Client: The target is a CBS domain-containing protein from Lachnospiraceae bacteria, possibly just one domain of it. Its sequence is: MNVMAMLKPKCSTTYLHDTDSLRDGLHIMHESGYSAVPVVDAEGRYVGTVKEGDFLWNMMDNGIATLDSRQVKDILKTDWNLAVTDEEGMSTLIERALSQNFVPMVDDRNCYIGIITRRDIIQNILNKRIDSRYIVLPKEAGSFQTK

The starting binder is an antibody Fv, with these heavy and light chains: VH: QVQLQESGPGLVKPSETLSLTCTVSGGSISSALYQWGWIRQPPGKGLEWIGSIYYSGYPEYNPSLKSRVTISVDTSKNQFSLKMNSMTAADTAVYYCARLDYKKVDDDDKLHAWVSDYWGQGTLVTVSS VL: QSALTQPPSVSGAPGQRVAISCTGSSANTGAYDYVHWYQQLPRTAPKLLIYGNDKRASGVPDRFSGSQSGTSASLVITGLQPEDEADYFCQSHDVRLDAAVFGTGTKVTVL

Predicted complex (target, then binder):
């Protein structure tokens, strides 16, 4: 399966830099319309996904004035929306789509190259299900008996 | 209305370094929704993207030029700059600065693009051989 | 470095329709994401005309339209006017290079 065909490339996606101020990050995220976006470092490497809730809890815990003094890396959780490479199979993407709106994709240097959306994963599944419909044999309900 | 103006020398000797500055007026350079770019055009020819920078100082470069290009920003002067080392006759061109705006291009997937919506007048840089 | 391929020139009489194509020029050109178009009048800086394949920039007349299909994009000018005589450049992003790439440019001549 060529997952590159589903890729929304980095240049068209919203992402933040880990050194962005929280105020700048929140403005970018608001413009994006996403509640979570990828974050990259100075080398363009994927470092995690930040959520609107992370900004909210920073303001609750540390005050609104920290929007200018703290950076995205200070609120970023790095261990939950892990990136994939083009070597991942569809089963991994399907499992990720159960919990996340997108899956970040990286190259062999861990540089962020884009996202695969839940919509694209679901569409791929629907296309394959339509193509394979003649292979699945129906179970006859009245003929099935326990032994 | 935002206006951009290039300034710098019009003549550079071979092997020397070009240094250009773009002054932004009618608006602040300090917005996360903009990038600030340099594009060049050899006389009578097409456009080549050199690179761009966020006001926070994060640059992006054309890979073909990256080894000899530095773009920087000075938010206190509302300016950004281009430095290009090792100039040759092939680098003779009109150099433009531009603002890249973050525009929505797809509502379903919420995609955006960086587009050059304001350009400076351009400045001709000649590399004499 | 790759460029997007455009015809060097097209021409038409006033009132006619002209179309300008924009395609990837090599195997190393990235896939087109979104294509933007710029108009450059003689001795002036380029001006944004179309962005995101088909969206007109502010103030651009509706006789300018853009489209994208497969690996090609097209700028169409209907009702050609003398003031449309200019150079037109497409621009996209090369995903593999992570770099902006301009087309080779098309001169539109109004006969």
């Amino acid at each position: 399966m060529n997952v590159m065909a589903m890729l929304k490339p980095k240049c068209s996606t919203t992402y933040l830099h880990d050194t962005d101020s929280l105020r700048d990050g929140l403005h970018i995220m608001h413009e994006s319309g996403y509640s979570a976006v990828p974050v990259v470092d100075a080398e363009g490497r994927y470092v995690g996904t930040v959520k609107e809730g992370d900004f909210l809890w920073n303001m609750m815990d540390n005050g609104i004035a920290t929007l200018d003094s703290r950076q995205v890396k200070d609120i970023l959780k790095t261990d939950w929306n892990l990136a994939v490479t083009d070597e991942e199979g569809m089963s991994t993407l399907i499992e990720r789509a159960l919990s996340q709106n997108f899956v970040p994709m990286v190259d062999d240097r861990n540089c962020y190259i884009g996202i695969i959306t839940r919509r694209d994963i679901i569409q791929n599944i629907l296309n394959k299900r339509i193509d394979s419909r003649y292979i699945v044999l129906p179970k006859e309900a009245g003929s099935f008996q326990t032994k | 209305q935002v206006q951009l103006q290039e300034s710098g020398p019009g003549l550079v000797k071979p092997s020397e370094t070009l240094s250009l500055t773009c002054t932004v007026s009618g608006g602040s350079i300090s917005s996360a929704l903009y990038q600030w770019g340099w594009i060049r055009q050899p006389p009578g020819k097409g456009l080549e993207w050199i690179g761009s920078i966020y006001y926070s100082g994060y640059p992006e470069y054309n890979p073909s030029l990256k080894s000899r290009v530095t773009i920087s920003v000075d938010t206190s002067k509302n300016q950004f700059s281009l430095k290009m080392n090792s100039m040759t006759a092939a680098d003779t061109a009109v150099y433009y600065c531009a603002r890249l705006d973050y525009k929505k291009v797809d509502d379903d997937d919420k995609l955006h693009a960086w587009v050059s919506d304001y350009w400076g007048q351009g400045t001709l840089v000649t590399v004499s051989s | 470095q790759s460029a997007l391929t455009q015809p060097p020139s097209v021409s038409g009489a006033p009132g006619q329709r002209v179309a300008i194509s924009c395609t990837g020029s090599s195997a190393n050109t990235g896939a087109y994401d979104y294509v933007h178009w710029y108009q450059q009048l003689p001795r002036t800086a380029p001006k944004l005309l179309i962005y995101g394949n088909d969206k007109r920039a502010s103030g651009v007349p509706d006789r300018f339209s853009g489209s994208q299909s497969g690996t090609s994009a097209s700028l169409v000018i209907t009702g050609l006017q003398p003031e449309d005589e200019a150079d037109y450049f497409c621009q996209s992003h090369d995903v593999r290079l992570d770099a902006a790439v301009f087309g080779t440019g098309t001169k539109v001549t109004v006969l």

Where does it sit?

Consultant: It covers helices and loops mainly between target Lys8 and Tyr34, along with Arg119 and Asp120. Numbering is sequential along each chain, with no antibody scheme. I mark binder residues heavy or light, and the rest are the target's. All structures and shifts in binding are computed, and none is confirmed by measurement.

Client: Each round modifies the parent, the best design so far. What does light Y34E do?

Consultant: It makes a far poorer predicted binder. Light Tyr34, in CDR-L1, rests against Ser12, and with glutamate there the antibody has no reliable placement. Losing the ring or adding a charge could be responsible. The starting design stays the parent.

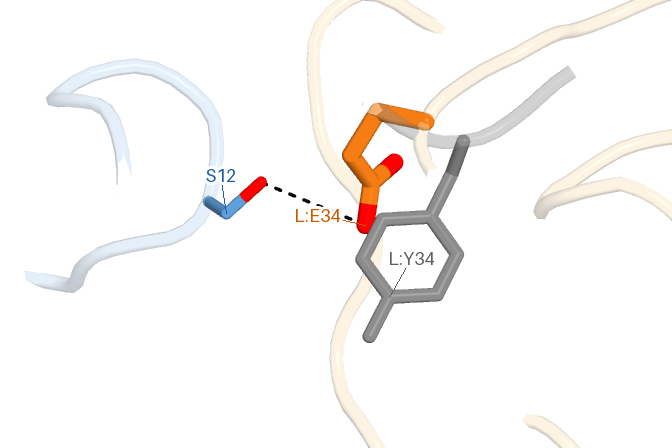
Light Y34E beside Ser12, with the old side chain gray, the new one orange and target residues blue. These views use one predicted model apiece and draw its polar contacts as dashes; the description keeps to bonds found in a majority of the models.

Client: And heavy Y58N, in CDR-H2?

Consultant: That is predicted to be severely damaging. The tyrosine lies against His17 and Ala42 and hydrogen-bonds to the Ala42 backbone, while asparagine keeps only His17. Heavy Tyr54 also loses His17, and light Asp33 loses Cys11. A small polar group may support this patch badly.

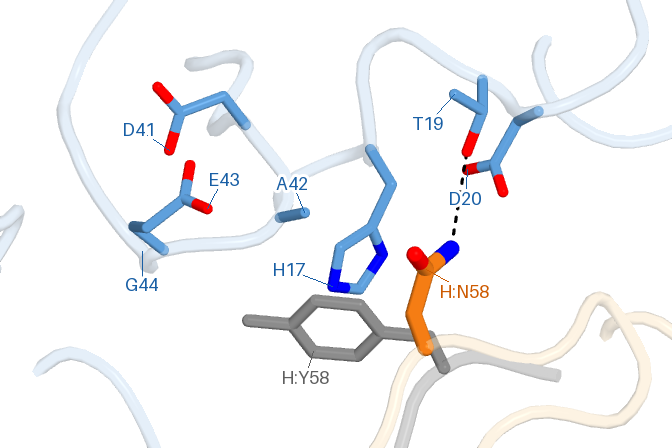
Heavy Y58N with target residues including His17 and Ala42.

Client: What about light D98W, in CDR-L3?

Consultant: The result is a poorer predicted binder. The aspartate forms a salt bridge with Lys10, which tryptophan trades for packing against Lys10 and Ile113. The large ring may fit awkwardly, or the site may prefer a polar residue.

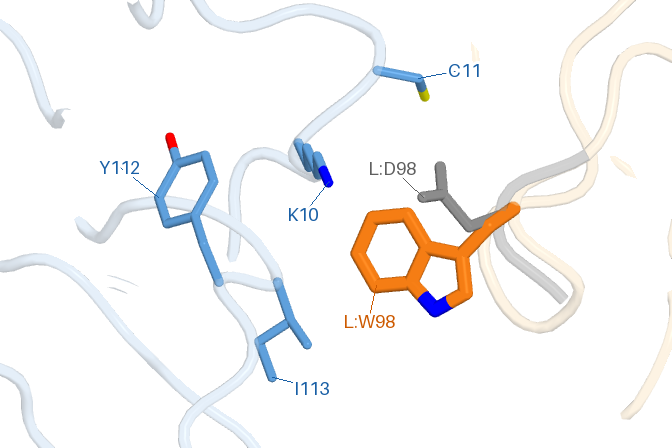
Light D98W with Lys10, Cys11, Tyr112 and Ile113.

Client: And light D98E at the same position?

Consultant: It is predicted to be tolerated, with no clear gain, so the parent stands. Glutamate keeps the charge but makes no lasting target contact, while heavy Tyr58 gains a hydrogen bond to Thr19. The salt bridge therefore looks dispensable, and its loss alone is unlikely to explain the tryptophan result.

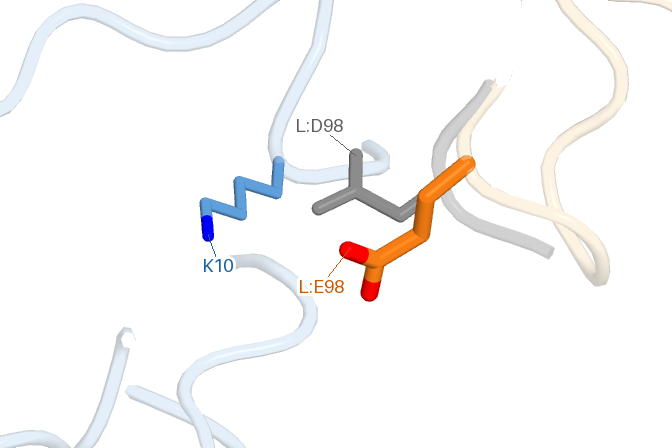
Light D98E beside Lys10.

Client: How does heavy L33R/S56R fare?

Consultant: The pair is predicted to be damaging. In CDR-H1, heavy Leu33 packs against Ile28 and Glu31, whereas arginine forms a salt bridge with Glu31 and gives up Ile28. In CDR-H2, heavy Ser56 only grazes Asp20, and arginine lies against it and hydrogen-bonds to the Thr19 backbone. Heavy Tyr58 also bonds to Thr19, but heavy Tyr55 stops packing on Asp24. Lost packing may outweigh the new polar contacts, though neither change can be blamed separately.

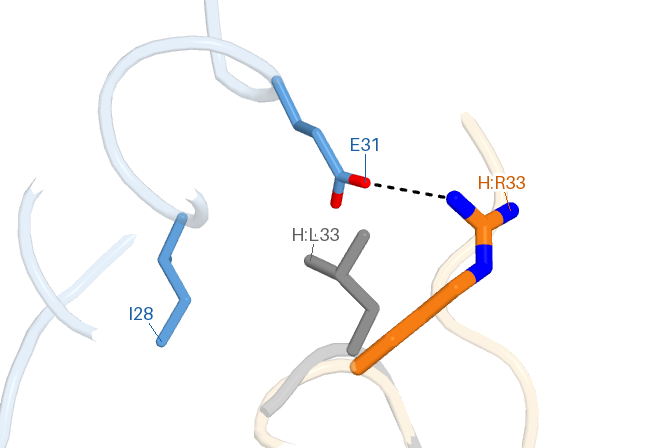
Heavy L33R with Ile28 and Glu31.

Client: What happens with heavy Y102N, in CDR-H3?

Consultant: This variant is a much poorer predicted binder. The tyrosine hydrogen-bonds to Thr14 and leans on Glu31, and with asparagine no dependable binding arrangement emerges. The shorter side chain may simply fail to reach the target.

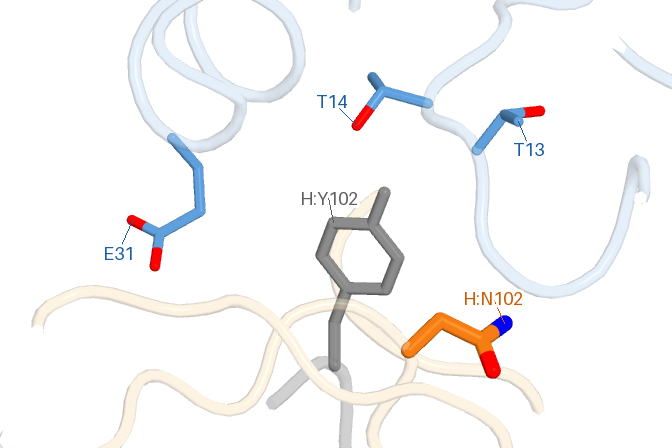
Heavy Y102N laid onto the parent's pose, with Thr13, Thr14 and Glu31.

Client: And heavy A32E, in CDR-H1?

Consultant: It is predicted to be damaging. The alanine nestles against Asp24 and Ile28, and glutamate holds neither. Heavy Leu33 loses Glu31, and heavy Tyr55 loses its hydrogen bond to Asp24. New contacts with Tyr15, Asp20 and Ile28 elsewhere do not compensate. A larger, acidic group probably suits neither a snug spot nor an aspartate neighbor.

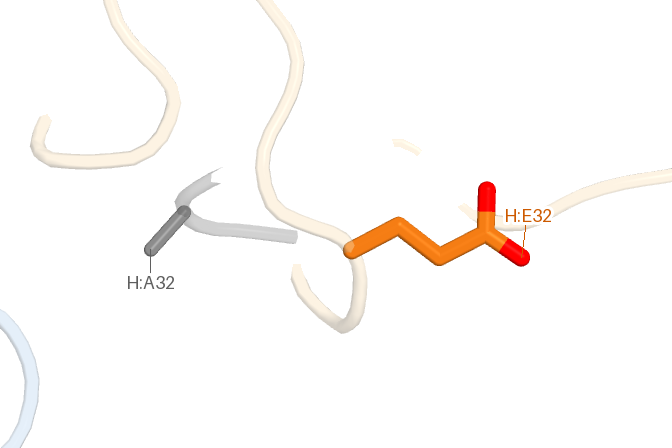
Heavy A32E, with the old binder laid onto the new pose and no target residue near enough to draw.

Client: What does heavy S56Y do?

Consultant: It yields a poorer predicted binder. Where serine hardly meets Asp20, tyrosine packs against it and hydrogen-bonds to it, and heavy Tyr58 gains a bond to Thr19. Those contacts do not explain the decline. The antibody shifts, however, so the extra bulk may disturb its overall fit.

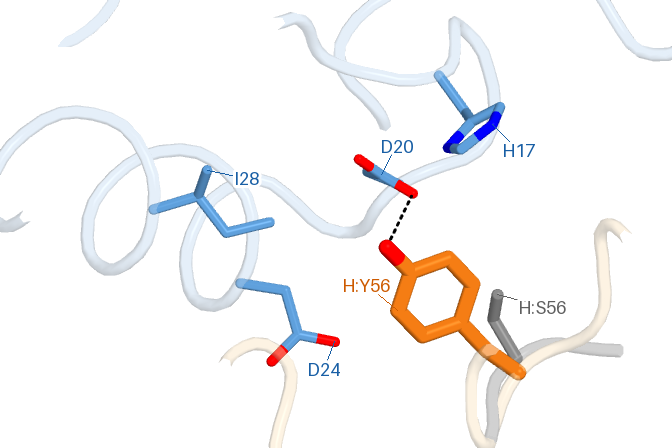
Heavy S56Y with His17, Asp20, Asp24 and Ile28.

Client: How about heavy Y58I?

Consultant: This change is predicted to be advantageous, and the variant becomes the parent. Isoleucine keeps His17, drops the tyrosine's contacts with Ala42, and the antibody settles into a different position. Asparagine has the same partner and the opposite outcome, so Ala42 cannot be what decides it. I infer that a hydrophobic side chain suits the spot beside His17.

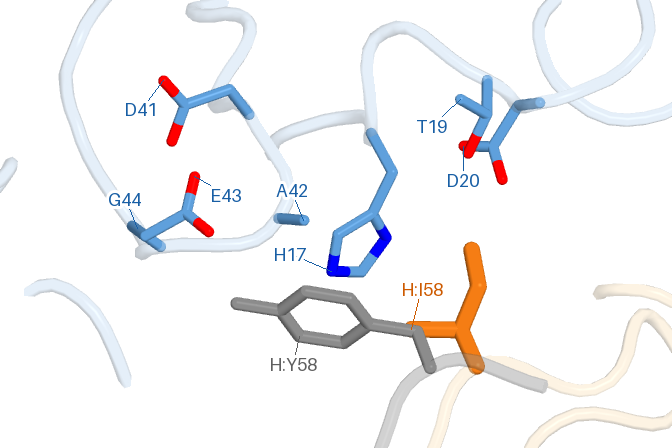
Heavy Y58I with target residues including His17 and Ala42.

Client: And heavy E60Y/A113S?

Consultant: Together they give a better predicted binder, and both are carried forward. Heavy Glu60, in CDR-H2, merely brushes Tyr15, while tyrosine hydrogen-bonds to Tyr15 and His17 and packs against His17. Heavy position 113, in CDR-H3, has no persistent target contact before or after. The tyrosine is the likelier contributor, but this round cannot separate them.

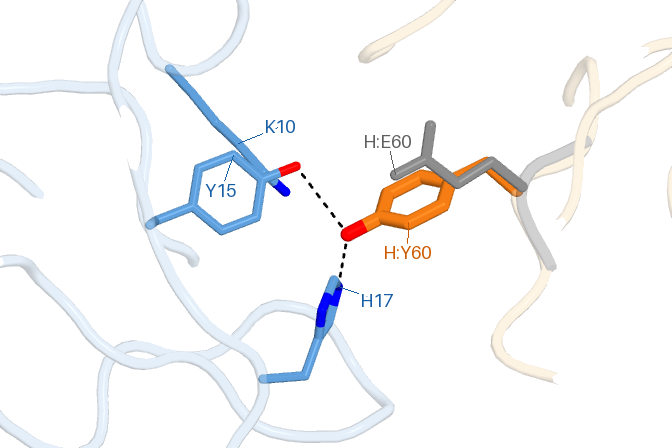
Heavy E60Y with Lys10, Tyr15 and His17.

Client: What about heavy Y102R?

Consultant: It is predicted to be advantageous and joins the parent. Arginine keeps the tyrosine's hydrogen bond to Thr14, and heavy Asp109 stops packing against Lys8, so the contacts show no obvious gain. Arginine does have the reach that asparagine lacks, and its positive charge may suit nearby Glu31, although no salt bridge appears.

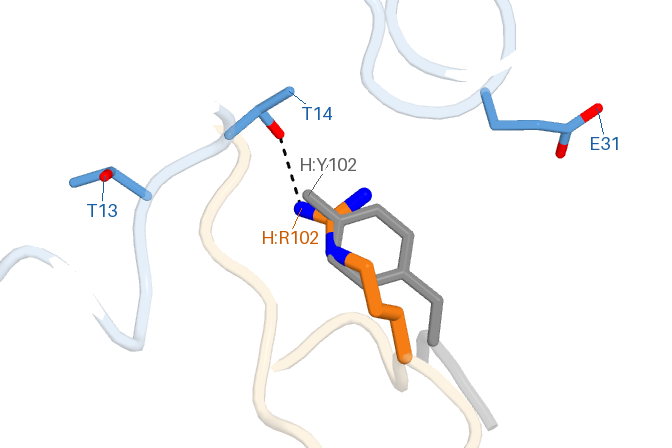
Heavy Y102R with Thr13, Thr14 and Glu31.

Client: What comes of heavy Y60E/light Y34F?

Consultant: A poorer predicted binder comes out of that round. Heavy Glu60 hydrogen-bonds to Tyr15 but loses the tyrosine's hold on His17. Light position 34 by now only skims Ser12, with either ring. The antibody shifts, light Asp33 leaves Cys11, and heavy Asp109 packs against Lys8 again. Losing His17 is a plausible cause, but the changes are confounded here.

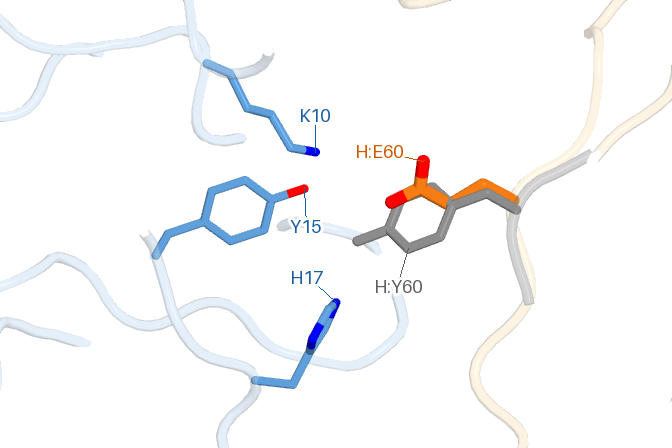
Heavy Y60E with Lys10, Tyr15 and His17.

Client: And heavy Y60Q/light D33S?

Consultant: That combination is predicted to be damaging. Glutamine loses the heavy tyrosine's hydrogen bonds and packing, leaving a faint touch on Tyr15. In CDR-L1, serine gives up the contact light Asp33 makes with Cys11, and the pose moves. Either loss could matter, and the parent is kept.

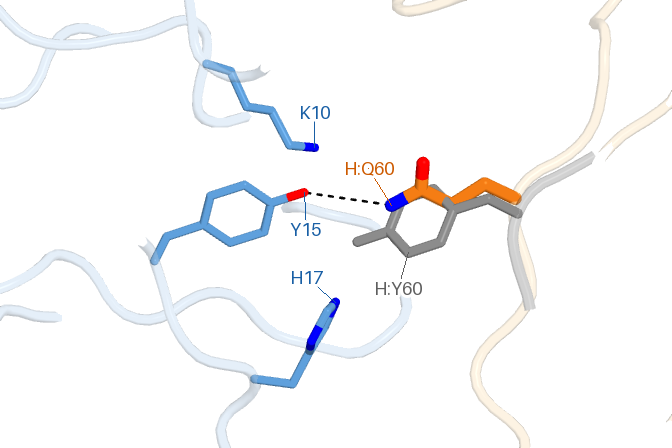
Heavy Y60Q with Lys10, Tyr15 and His17.

Client: What does heavy Y54F do, in CDR-H2?

Consultant: Predicted binding is essentially unchanged, so the change is not adopted. Phenylalanine lies against His17 just as tyrosine does, which suggests that the ring does the work and the hydroxyl adds little.

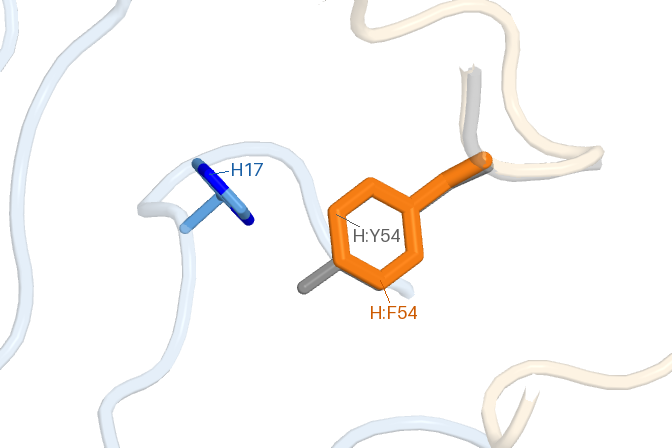
Heavy Y54F beside His17.

Client: And light Y34F by itself?

Consultant: It is predicted to be tolerated, without displacing the parent. Both rings make only glancing contact with Ser12, and heavy Asp109 regains its packing on Lys8. This points to heavy Y60E as the harmful half of the earlier pair. Given the glutamate result at light position 34, a ring may help support the loops there even with little target contact.

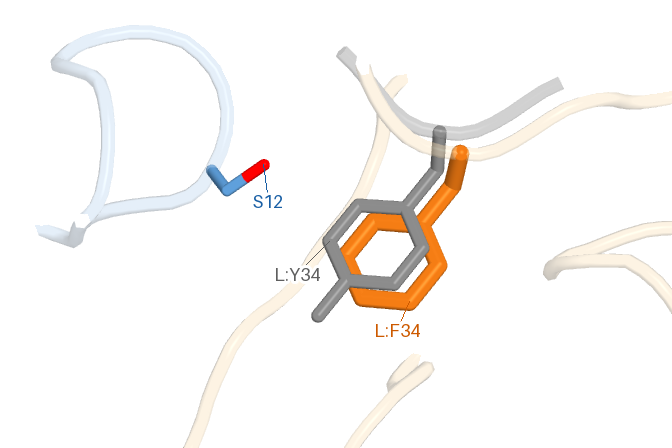
Light Y34F beside Ser12.

Client: How does heavy R102F/light D33I turn out?

Consultant: The pair is predicted to be about neutral, and the parent stays. Phenylalanine swaps the arginine's hydrogen bond to Thr14 for packing on Thr13. Isoleucine leaves the aspartate's partner, Cys11, and just grazes Pro9 and Ser12. As the antibody shifts, light Tyr32 meets Lys8 and Pro9, heavy Asp109 packs on Lys8, and heavy Asp108 loses Arg119. Gains and losses may cancel, so neither change is shown to be neutral alone.

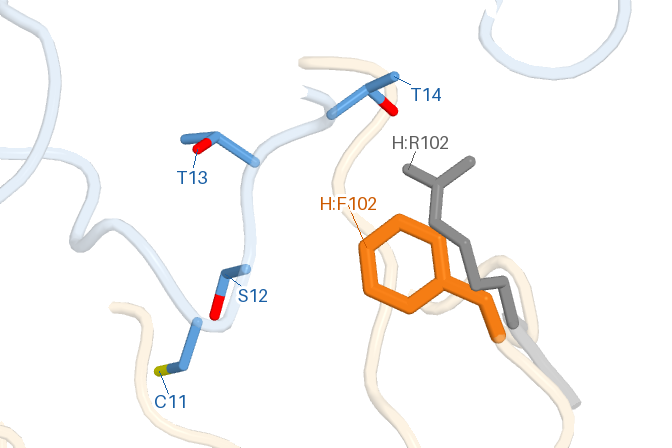
Heavy R102F with Cys11, Ser12, Thr13 and Thr14.

Client: And heavy Y54H?

Consultant: Histidine there makes a poorer predicted binder. It loses the tyrosine's packing on His17 and only brushes Asp24, while heavy Tyr60 loses its hydrogen bond to Tyr15. Since phenylalanine is tolerated, this position seems to need a larger, less polar ring than histidine's.

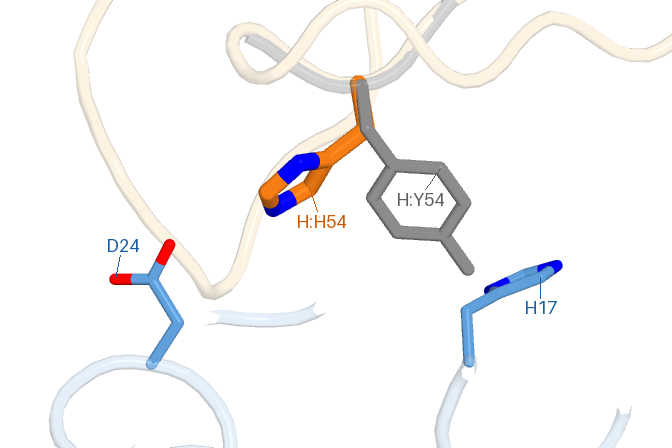
Heavy Y54H with His17 and Asp24.

Client: Which design is best overall?

Consultant: The one carrying heavy Y58I/E60Y/Y102R/A113S, with the light chain unchanged. It is a far better predicted binder than the start, and its interface is modelled with confidence. Its sequences are: VH: QVQLQESGPGLVKPSETLSLTCTVSGGSISSALYQWGWIRQPPGKGLEWIGSIYYSGIPYYNPSLKSRVTISVDTSKNQFSLKMNSMTAADTAVYYCARLDRKKVDDDDKLHSWVSDYWGQGTLVTVSS VL: QSALTQPPSVSGAPGQRVAISCTGSSANTGAYDYVHWYQQLPRTAPKLLIYGNDKRASGVPDRFSGSQSGTSASLVITGLQPEDEADYFCQSHDVRLDAAVFGTGTKVTVL

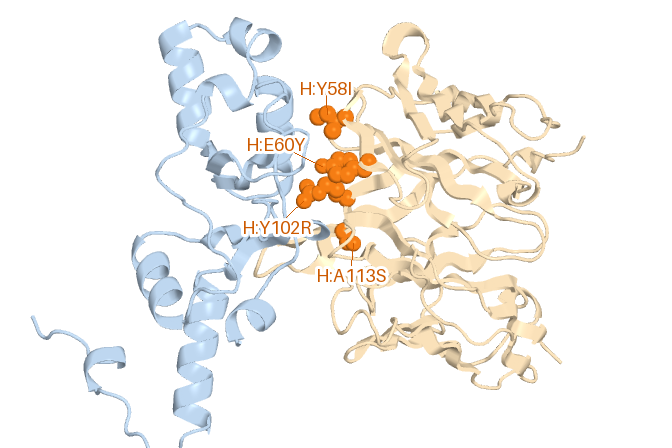
The whole final complex, with the target pale blue, the binder pale orange and side chains that differ from the start as orange spheres.

Client: So what does this target want from a binder?

Consultant: The predictions favor close packing around His17: a tyrosine or phenylalanine at heavy 54, a hydrophobic isoleucine at heavy 58, and a tyrosine at heavy 60 that also hydrogen-bonds to Tyr15 and His17. Heavy 102 appears to need a long or large side chain reaching Thr13 or Thr14, with arginine favored over tyrosine. By Asp24 and Ile28, they favor keeping the small heavy Ala32, along with heavy Leu33 and Tyr55, though those two are never varied alone. Light 34 does well with either tyrosine or phenylalanine, and light 98 with either acid.

CDR-H3 also carries much of the modelled interface. Heavy Asp109 forms salt bridges with Lys8 and Arg119 despite nearby Asp120, and heavy Lys110, Leu111 and His112 lie along Lys8, Ser12 and the stretch from Ser32 to target Tyr34. No round changes them, so their individual worth is unknown.

The predictions argue against asparagine at heavy 58 or 102, histidine at heavy 54, glutamate at heavy 32, heavy 60 or light 34, and bulk at heavy 56 or light 98. A new hydrogen bond or salt bridge is not enough to improve predicted binding here, and the fit of the surrounding loops seems to matter as much.